The target was a DinB-like domain-containing protein from a Gemmatimonadota bacterium.

Target sequence: MSGSVKTLMGLFGMTDFLMPLVLDDLSDEQARERSRGEVGPSIAWTVGHLLYYRVHVLNLLSEESENPYEASFGNAAATDGSDYPSVAELGEAWLSVGDDFMKVLSSKSEEDLDFVSEGGAHDERSVRDQIVFFAWHEGYHVGAIGTMRKSLGLLGPAEKVMALREADAAK

Starting minibinder sequence: SEEELRAASEELNDPDIPPELRARRIAEYAEQFGLSVKSFIRAMARFRFKERERYRAANGDSGDKNTPAGAYRRARRRR

Here is the predicted structure of the unmutated complex.
Amino acid sequence: MSGSVKTLMGLFGMTDFLMPLVLDDLSDEQARERSRGEVGPSIAWTVGHLLYYRVHVLNLLSEESENPYEASFGNAAATDGSDYPSVAELGEAWLSVGDDFMKVLSSKSEEDLDFVSEGGAHDERSVRDQIVFFAWHEGYHVGAIGTMRKSLGLLGPAEKVMALREADAAK
Amino acid sequence: SEEELRAASEELNDPDIPPELRARRIAEYAEQFGLSVKSFIRAMARFRFKERERYRAANGDSGDKNTPAGAYRRARRRR
């Protein structure tokens, strides 16, 4: 595994690990609560949005396939969430997509990441540069999930990870 | 074993469990199951998500709904 791939695996691996922790204690009602009352994103929307972009990155890393999350979570604005999947449905999708994502990413070479598509001259970026943005993007949204969880009276992701690290070390 | 995982899930998702105790119990369960903490959390989450889906399907739908996981798997097969 190349150094670039190892670094990207570390970044995406953080979100891959954290998502079950922030979902498994969350009710569907809590997941649909919007960040600014009746407006703004919910945790459920945010997970769907990240699912959309994980499939998008998979398509950058391998042969393109249909992105099943585009209609609901691609360019669509967040809603009240009455038609969003349940937390359990989103969680199962996250685990399934995440398994494939980490496997595909781990298989890539530096040459694969250096590839630059023949796009517009002013917006050409390597596969690496595009993926680096989405690694950052996952961190951005995990921060938003943390804020929403704190508004619900729940622990944020960092707090849950630190508690686990302390418990594991004490053993 | 599925019964052991169900018991762990019921304890760890008790709304009254103190967070520090929950973290300690997770670490203890991971050791008991012979898993890393990461692997145990993933296994427990998968078990719990599936149990919640089964309950909803039994009370509302046939279970062949276009779930996000199902939609993803169908899209991957068409590749």

All structures and effects on binding described here were computed by a prediction model, and none was measured in a laboratory.

Against the target, the E31W/R52W variant was predicted to perform far worse than the starting design. In helix 3, binder R52 had formed a salt bridge with target D28 and a hydrogen bond to the backbone of L26, while binder E31 in helix 2 had only grazed target K171. The variant could not be placed reliably, so the loss of the arginine's polar contacts was only a possible cause. Neither swap was kept.

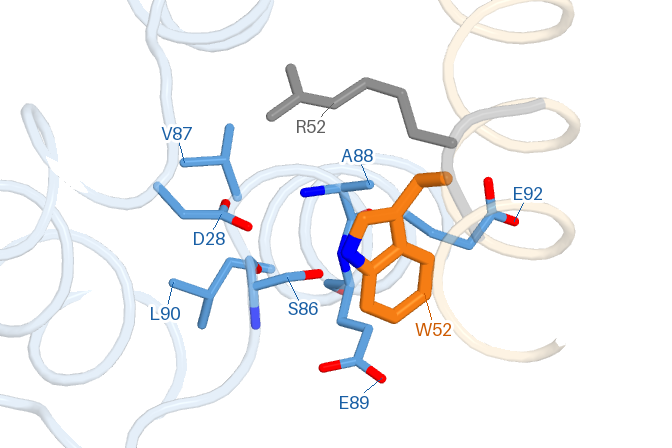
R52W laid onto the earlier design's pose, with the old side chain gray, the new one orange, and target D28, S86, A88 and their neighbours blue. In every panel, a dashed line is a polar contact in that particular model; the discussion ignores those that don't recur across predictions.

R46Y/R76P was a probable large impairment and was discarded. Tyrosine at binder position 46 preserved the contact with target L95 but lost the salt bridge to D99, and binder R42 lost its bridge to target D16. Binder R76 had made little contact, but a proline there may have disturbed helix 4. Either swap could have been responsible.

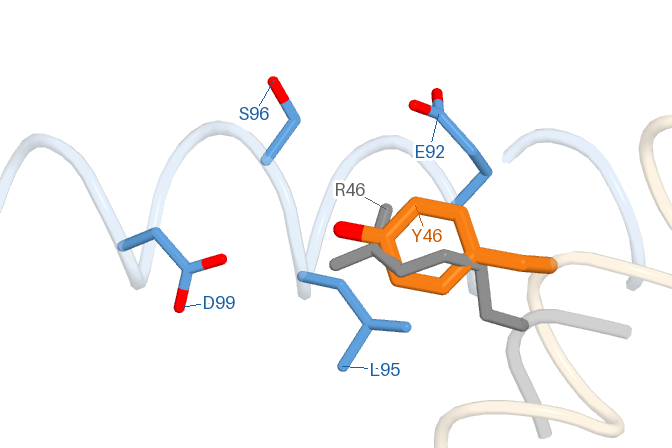
R46Y beside target E92, L95, S96 and D99.

With F49R/P68L engineered into the binder, the target was expected to find it a far looser partner, and the starting design stood. Binder F49 in helix 3 had rested against target L23, A88, G91 and L95, and binder P68 in helix 4 against target Y69, P85, E89 and A93. No dependable pose emerged. Placing a charge on the nonpolar patch beneath F49 was a plausible cause, although this step did not separate the swaps.

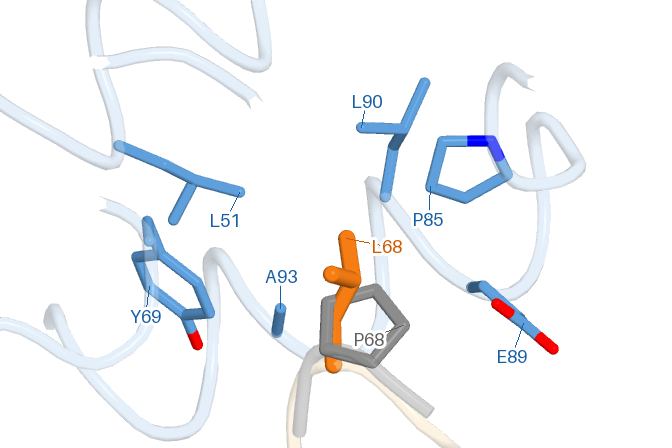
Binder swap P68L among target L51, Y69, P85, E89, L90 and A93.

The A27V/V37I/E53M/P68L variant performed better than the starting design in the prediction and became the best design so far. Binder V27 in helix 2 reached beyond target A167 to D168 and K171, while binder I37 stayed against target D168. Binder M53 removed a negative charge beside target E89 and added a contact with E92. Binder L68 kept the backbone hydrogen bond to target Y69 and reached the nonpolar L90. No single swap could be credited, but the presence of P68L here suggested that F49R had been the main problem in the preceding step.

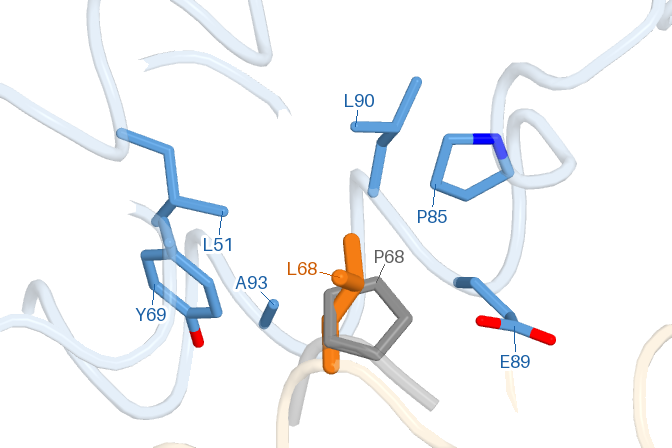
Binder swap P68L with target L51, Y69, P85, E89, L90 and A93.

I37Q/A71Y was modelled as a severe impairment and was not retained. Binder I37 in helix 3 had lain against target D168, and binder A71 in helix 4 had just brushed target P68. The variant's placement was too uncertain to reveal new contacts. Glutamine may have been a poor substitute for a nonpolar side chain, or tyrosine may have been too bulky.

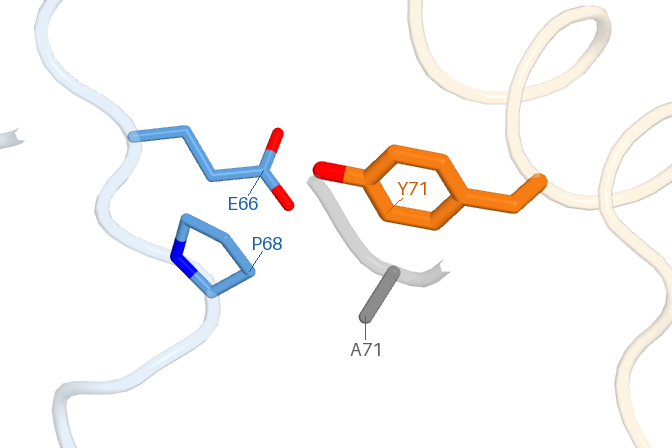
A71Y laid onto the earlier design's pose, near target E66 and P68.

Introducing K50R/S62I made the binder a tighter predicted partner, and both swaps joined the best design so far. Binder K50 in helix 3 had touched target E92, whereas R50 made no consistent contact. Binder position 62, in a loop, had no lasting contact as either serine or isoleucine. The contacts did not explain the gain.

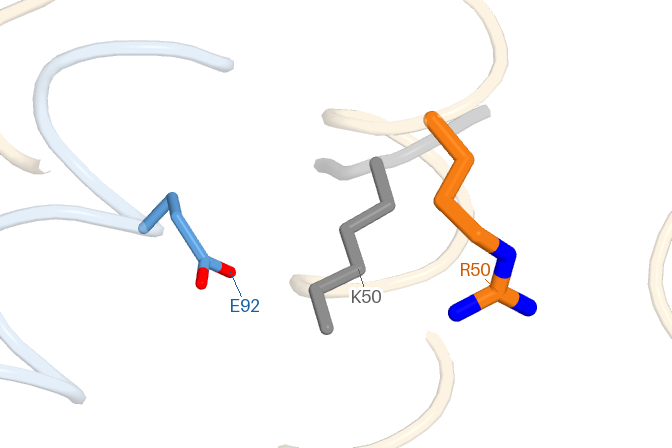
K50R and target E92.

The R48V/M53N variant was predicted to perform on par with the best design so far, which was left unchanged. In helix 3, binder R48 had hydrogen-bonded to the backbone of target L23 and L26 and leaned on V87 and A88, all of which valine gave up. Binder M53 had by then touched only target E89, while N53 hydrogen-bonded to target E92 and the backbone of A88 and E89. The gains at one position may have offset the losses at the other.

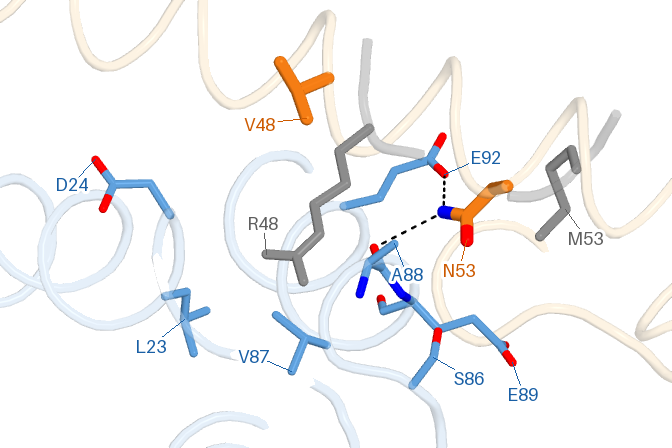
M53N and R48V with target L23, D24, V87, A88, E89 and E92.

R48Y/L68K was a probable impairment and was dropped. Binder Y48 lay against target D24 without replacing the arginine's hydrogen bonds. Binder K68 still touched target Y69 and gained a hydrogen bond to target S72, but lost the backbone bond to Y69 and the contacts with P85, L90 and A93. A charged side chain seemed poorly suited to that nonpolar patch, although both swaps removed interactions.

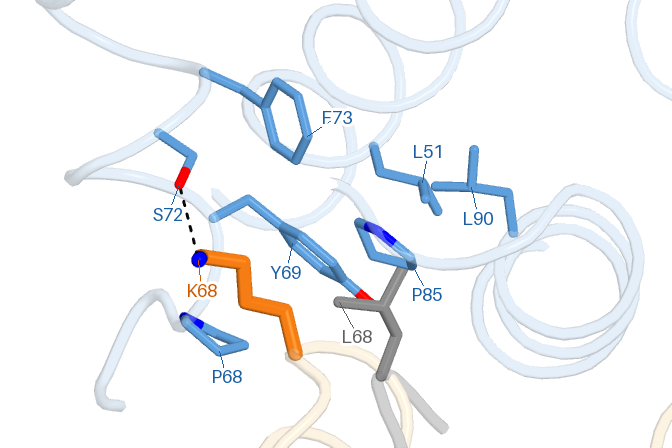
L68K near target Y69, S72, F73, P85 and L90.

With V27R/I37V/M53E/A71L, the target was expected to find the binder a much looser partner, and none of the swaps was kept. Binder R27 hydrogen-bonded to the backbone of target A167 but lost the valine's contacts with D168 and K171, and binder V37 no longer reached target L164. Binder E53 bonded to target S86 but returned a negative charge to the vicinity of E89, while binder L71 made only glancing contacts. Binder P19 also lost its contact with target L155, and binder R22 its salt bridge to target D24, suggesting that helix 2 had shifted.

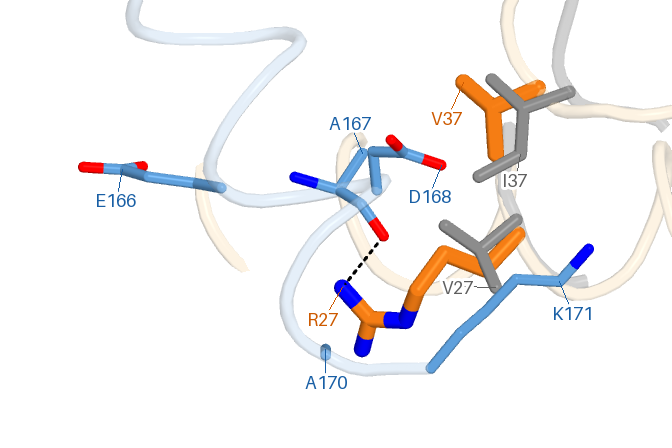
V27R and I37V, with the old binder laid onto the new pose, beside target A167, D168 and K171.

The N13L/P19H/A45P/R79F variant was computed to perform far worse than the best design so far and was set aside. Binder P19 had contacted target L155, and the binder's terminal R79 had formed a salt bridge with target E64. Binder N13 and A45 had only skimmed target D24 and L95, respectively. A proline within helix 3 and the loss of the terminal side-chain charge were both plausible liabilities, but without a trustworthy pose the cause remained open.

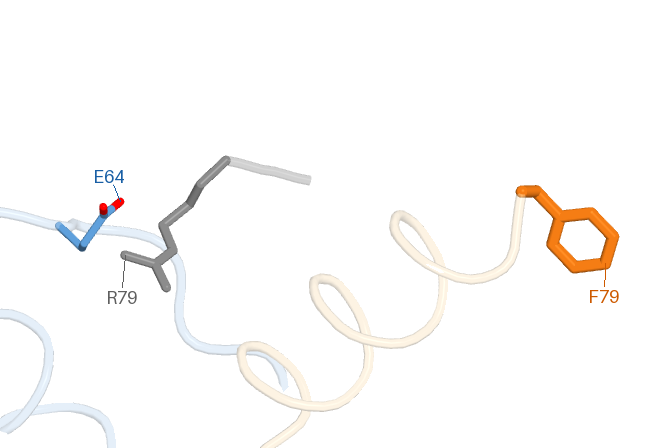
R79F laid onto the earlier design's pose, next to target E64.

R48L/M53S came out as a predicted impairment and was not carried forward. Binder L48 touched target D24 but could not reproduce the arginine's hydrogen bonds to the target backbone. Binder S53 exchanged the contact with target E89 for a hydrogen bond to E92. It lacked the backbone bonds that asparagine had made there, so it may have compensated less for the loss of R48.

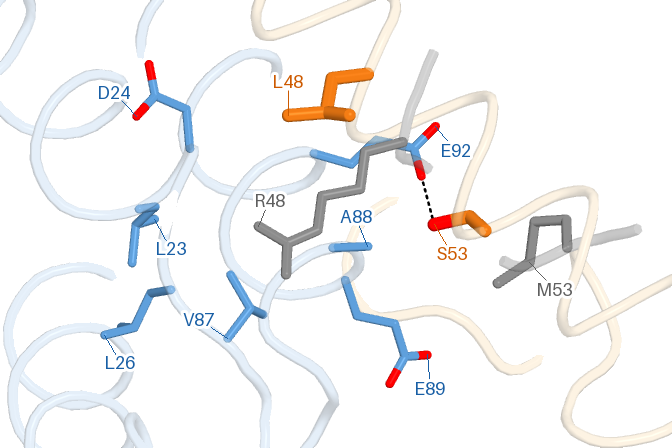
R48L and M53S with target L23, D24, L26, A88, E89 and E92.

Building in R52K/L68V gave the target a looser partner in the model, so the best design so far stood. Binder K52 retained the arginine's contact with target A88 but not that with S86. Binder V68 kept the backbone hydrogen bond to target Y69 but fell short of L90. Both side chains were shorter than those they replaced, and the reduced reach of either may have mattered.

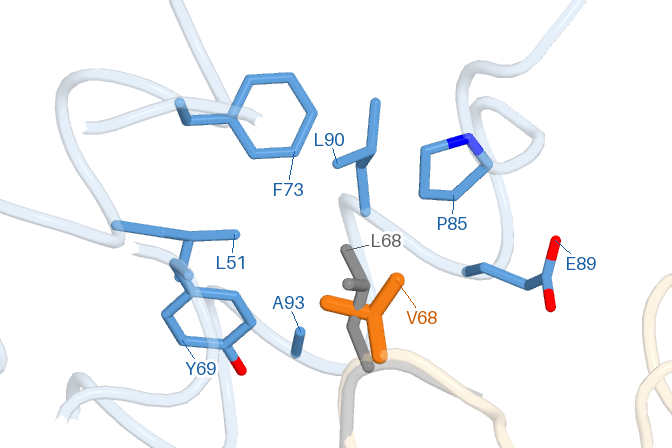
L68V among target Y69, F73, P85, L90 and A93.

Against the target, R52E/R76M was predicted to perform better than the best design so far and replaced it. Binder E52 stayed against target A88 and gained a hydrogen bond to S86, despite lying near the like charges of D28 and E89. In helix 4, binder M76 gave up the arginine's hydrogen bond to target N59 and only grazed D100. Elsewhere, binder R56 and T67 gained contacts with target E89 as binder M53 lost its own, and binder Y72 reached target S96. These adjustments may have outweighed the repulsion, but neither swap was tested alone.

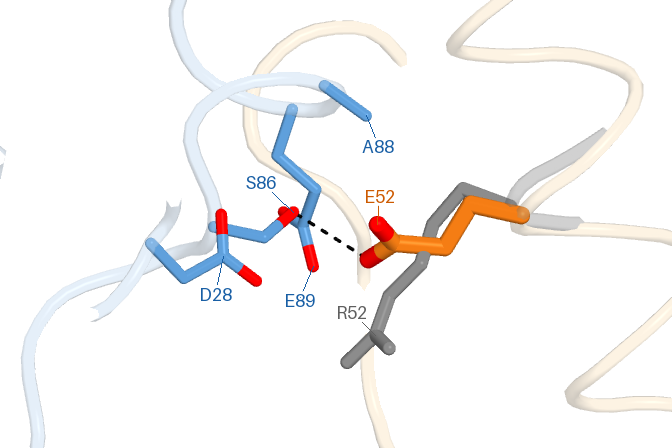
R52E beside target D28, S86, A88 and E89.

R22K/R42E/L68I/R73G was a probable setback and was not adopted. In helix 2, binder K22 kept the salt bridge to target D24 but lost the hydrogen bond to its backbone and the contact with D25. Binder E42 forfeited the salt bridge to target D99, and binder G73 the hydrogen bond to target S96. Binder I68 preserved all of the leucine's contacts, which made the three arginine replacements the likelier causes.

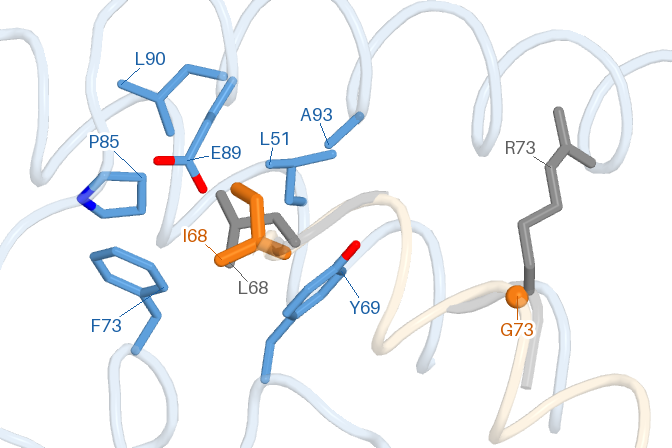
L68I and R73G, with target Y69, P85, E89, L90 and A93.

With K38L/A45F in place, the binder was expected to hold the target more loosely, and both swaps were discarded. Binder L38 touched target F17 just as the lysine had. Further along helix 3, binder F45 reached target P20, L23, D24 and G91, where alanine had only brushed L95. However, binder I41 lost target L21 and binder Y72 lost target S96. The ring may have displaced its neighbours, or removing a positive charge may have been costly against this acidic target.

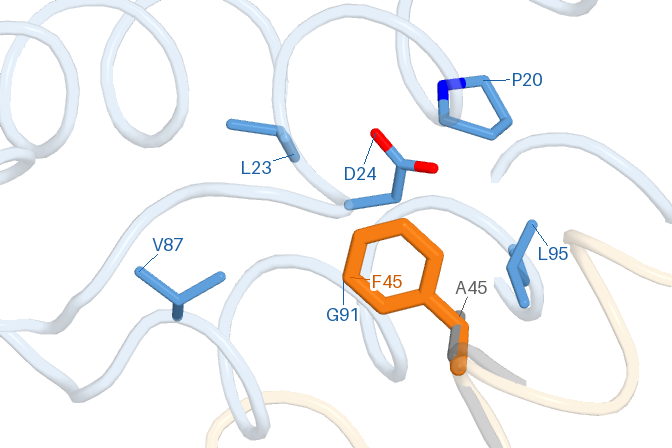
A45F among target P20, L23, D24, V87, G91 and L95.

The R22N/R73Y variant performed worse in the prediction than the best design so far and was not kept. Binder N22 made no stable contact, losing the arginine's salt bridge and backbone hydrogen bond to target D24. Binder Y73 still hydrogen-bonded to target S96, although nearby binder A69 and Y72 lost target E92 and S96, respectively. Together with the earlier lysine variant, this suggested a preference for arginine at position 22.

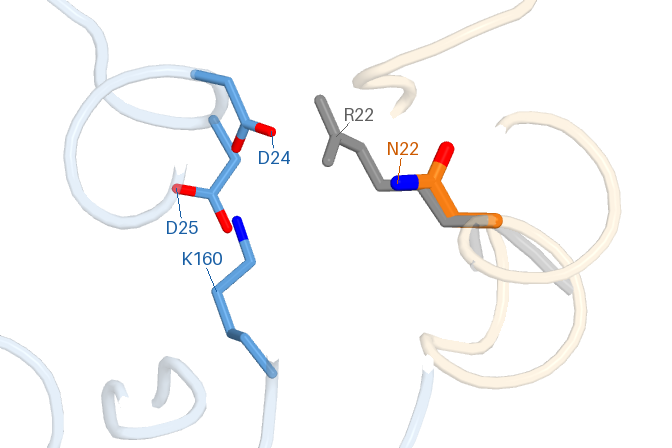
R22N near target D24, D25 and K160.

R24M/F49Y was a large predicted impairment and was dropped. Binder F49, which by then lay against target E89 and E92, lost its consistent contacts on becoming tyrosine. Binder R24 in helix 2 had scarcely reached target A167, whereas M24 met target W136 and Y140. Those residues lay outside the established site, suggesting that the binder had moved to a different pose.

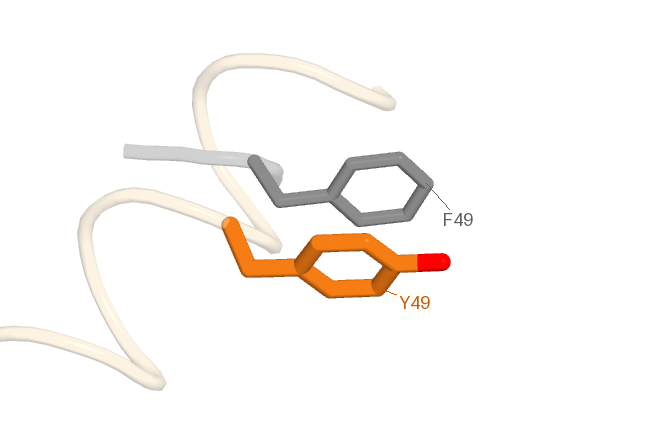
F49Y, with the old binder laid onto the new pose.

The best design overall carried A27V/V37I/K50R/R52E/E53M/S62I/P68L/R76M. It was predicted to be a far better binder than the starting design, and its interface was modelled with confidence.

Final sequence: SEEELRAASEELNDPDIPPELRARRIVEYAEQFGLSIKSFIRAMARFRFREEMRYRAANGDIGDKNTLAGAYRRAMRRR

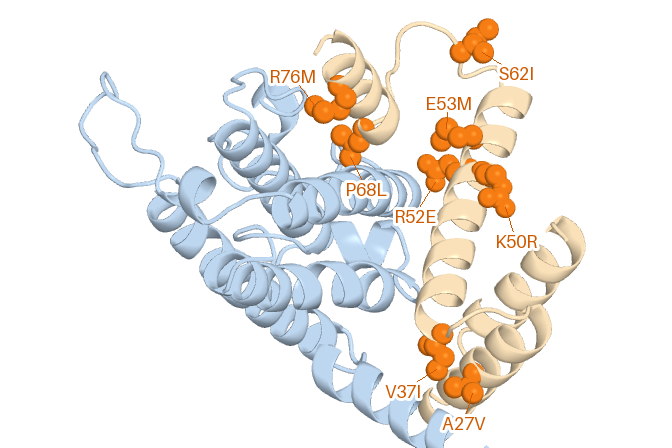
The whole final complex, with the target pale blue, the binder pale orange, and side chains that differ from the start as orange spheres.

The predictions favored a binder that met this target's acidic residues and exposed backbone with arginines: binder R22 at target D24, binder R42 and R46 at target D99, binder R48 at the backbone of target L26, and binder R78 and R79 around target E64 and E66. They also favored nonpolar side chains of suitable reach, with binder A23, I26, V27 and I37 along the target stretch from A163 to K171, and binder I41 on target P20 and L21. In helix 4, binder L68 fitted against target Y69, P85, L90 and A93, while the unvaried binder Y72 covered target V55, L58 and V97 and hydrogen-bonded to D100. Positive charge was not required everywhere, since glutamate was accommodated at binder position 52, next to a neutral methionine at 53.

Because swaps always came in groups, preferences at single positions remained inferences. With that limit, the predictions favored keeping phenylalanine at binder position 49 and alanine at 45 and 71. They disfavored new prolines within helices, a charged or shorter replacement for L68, and the loss of the arginines that bridged to target D24 and D99.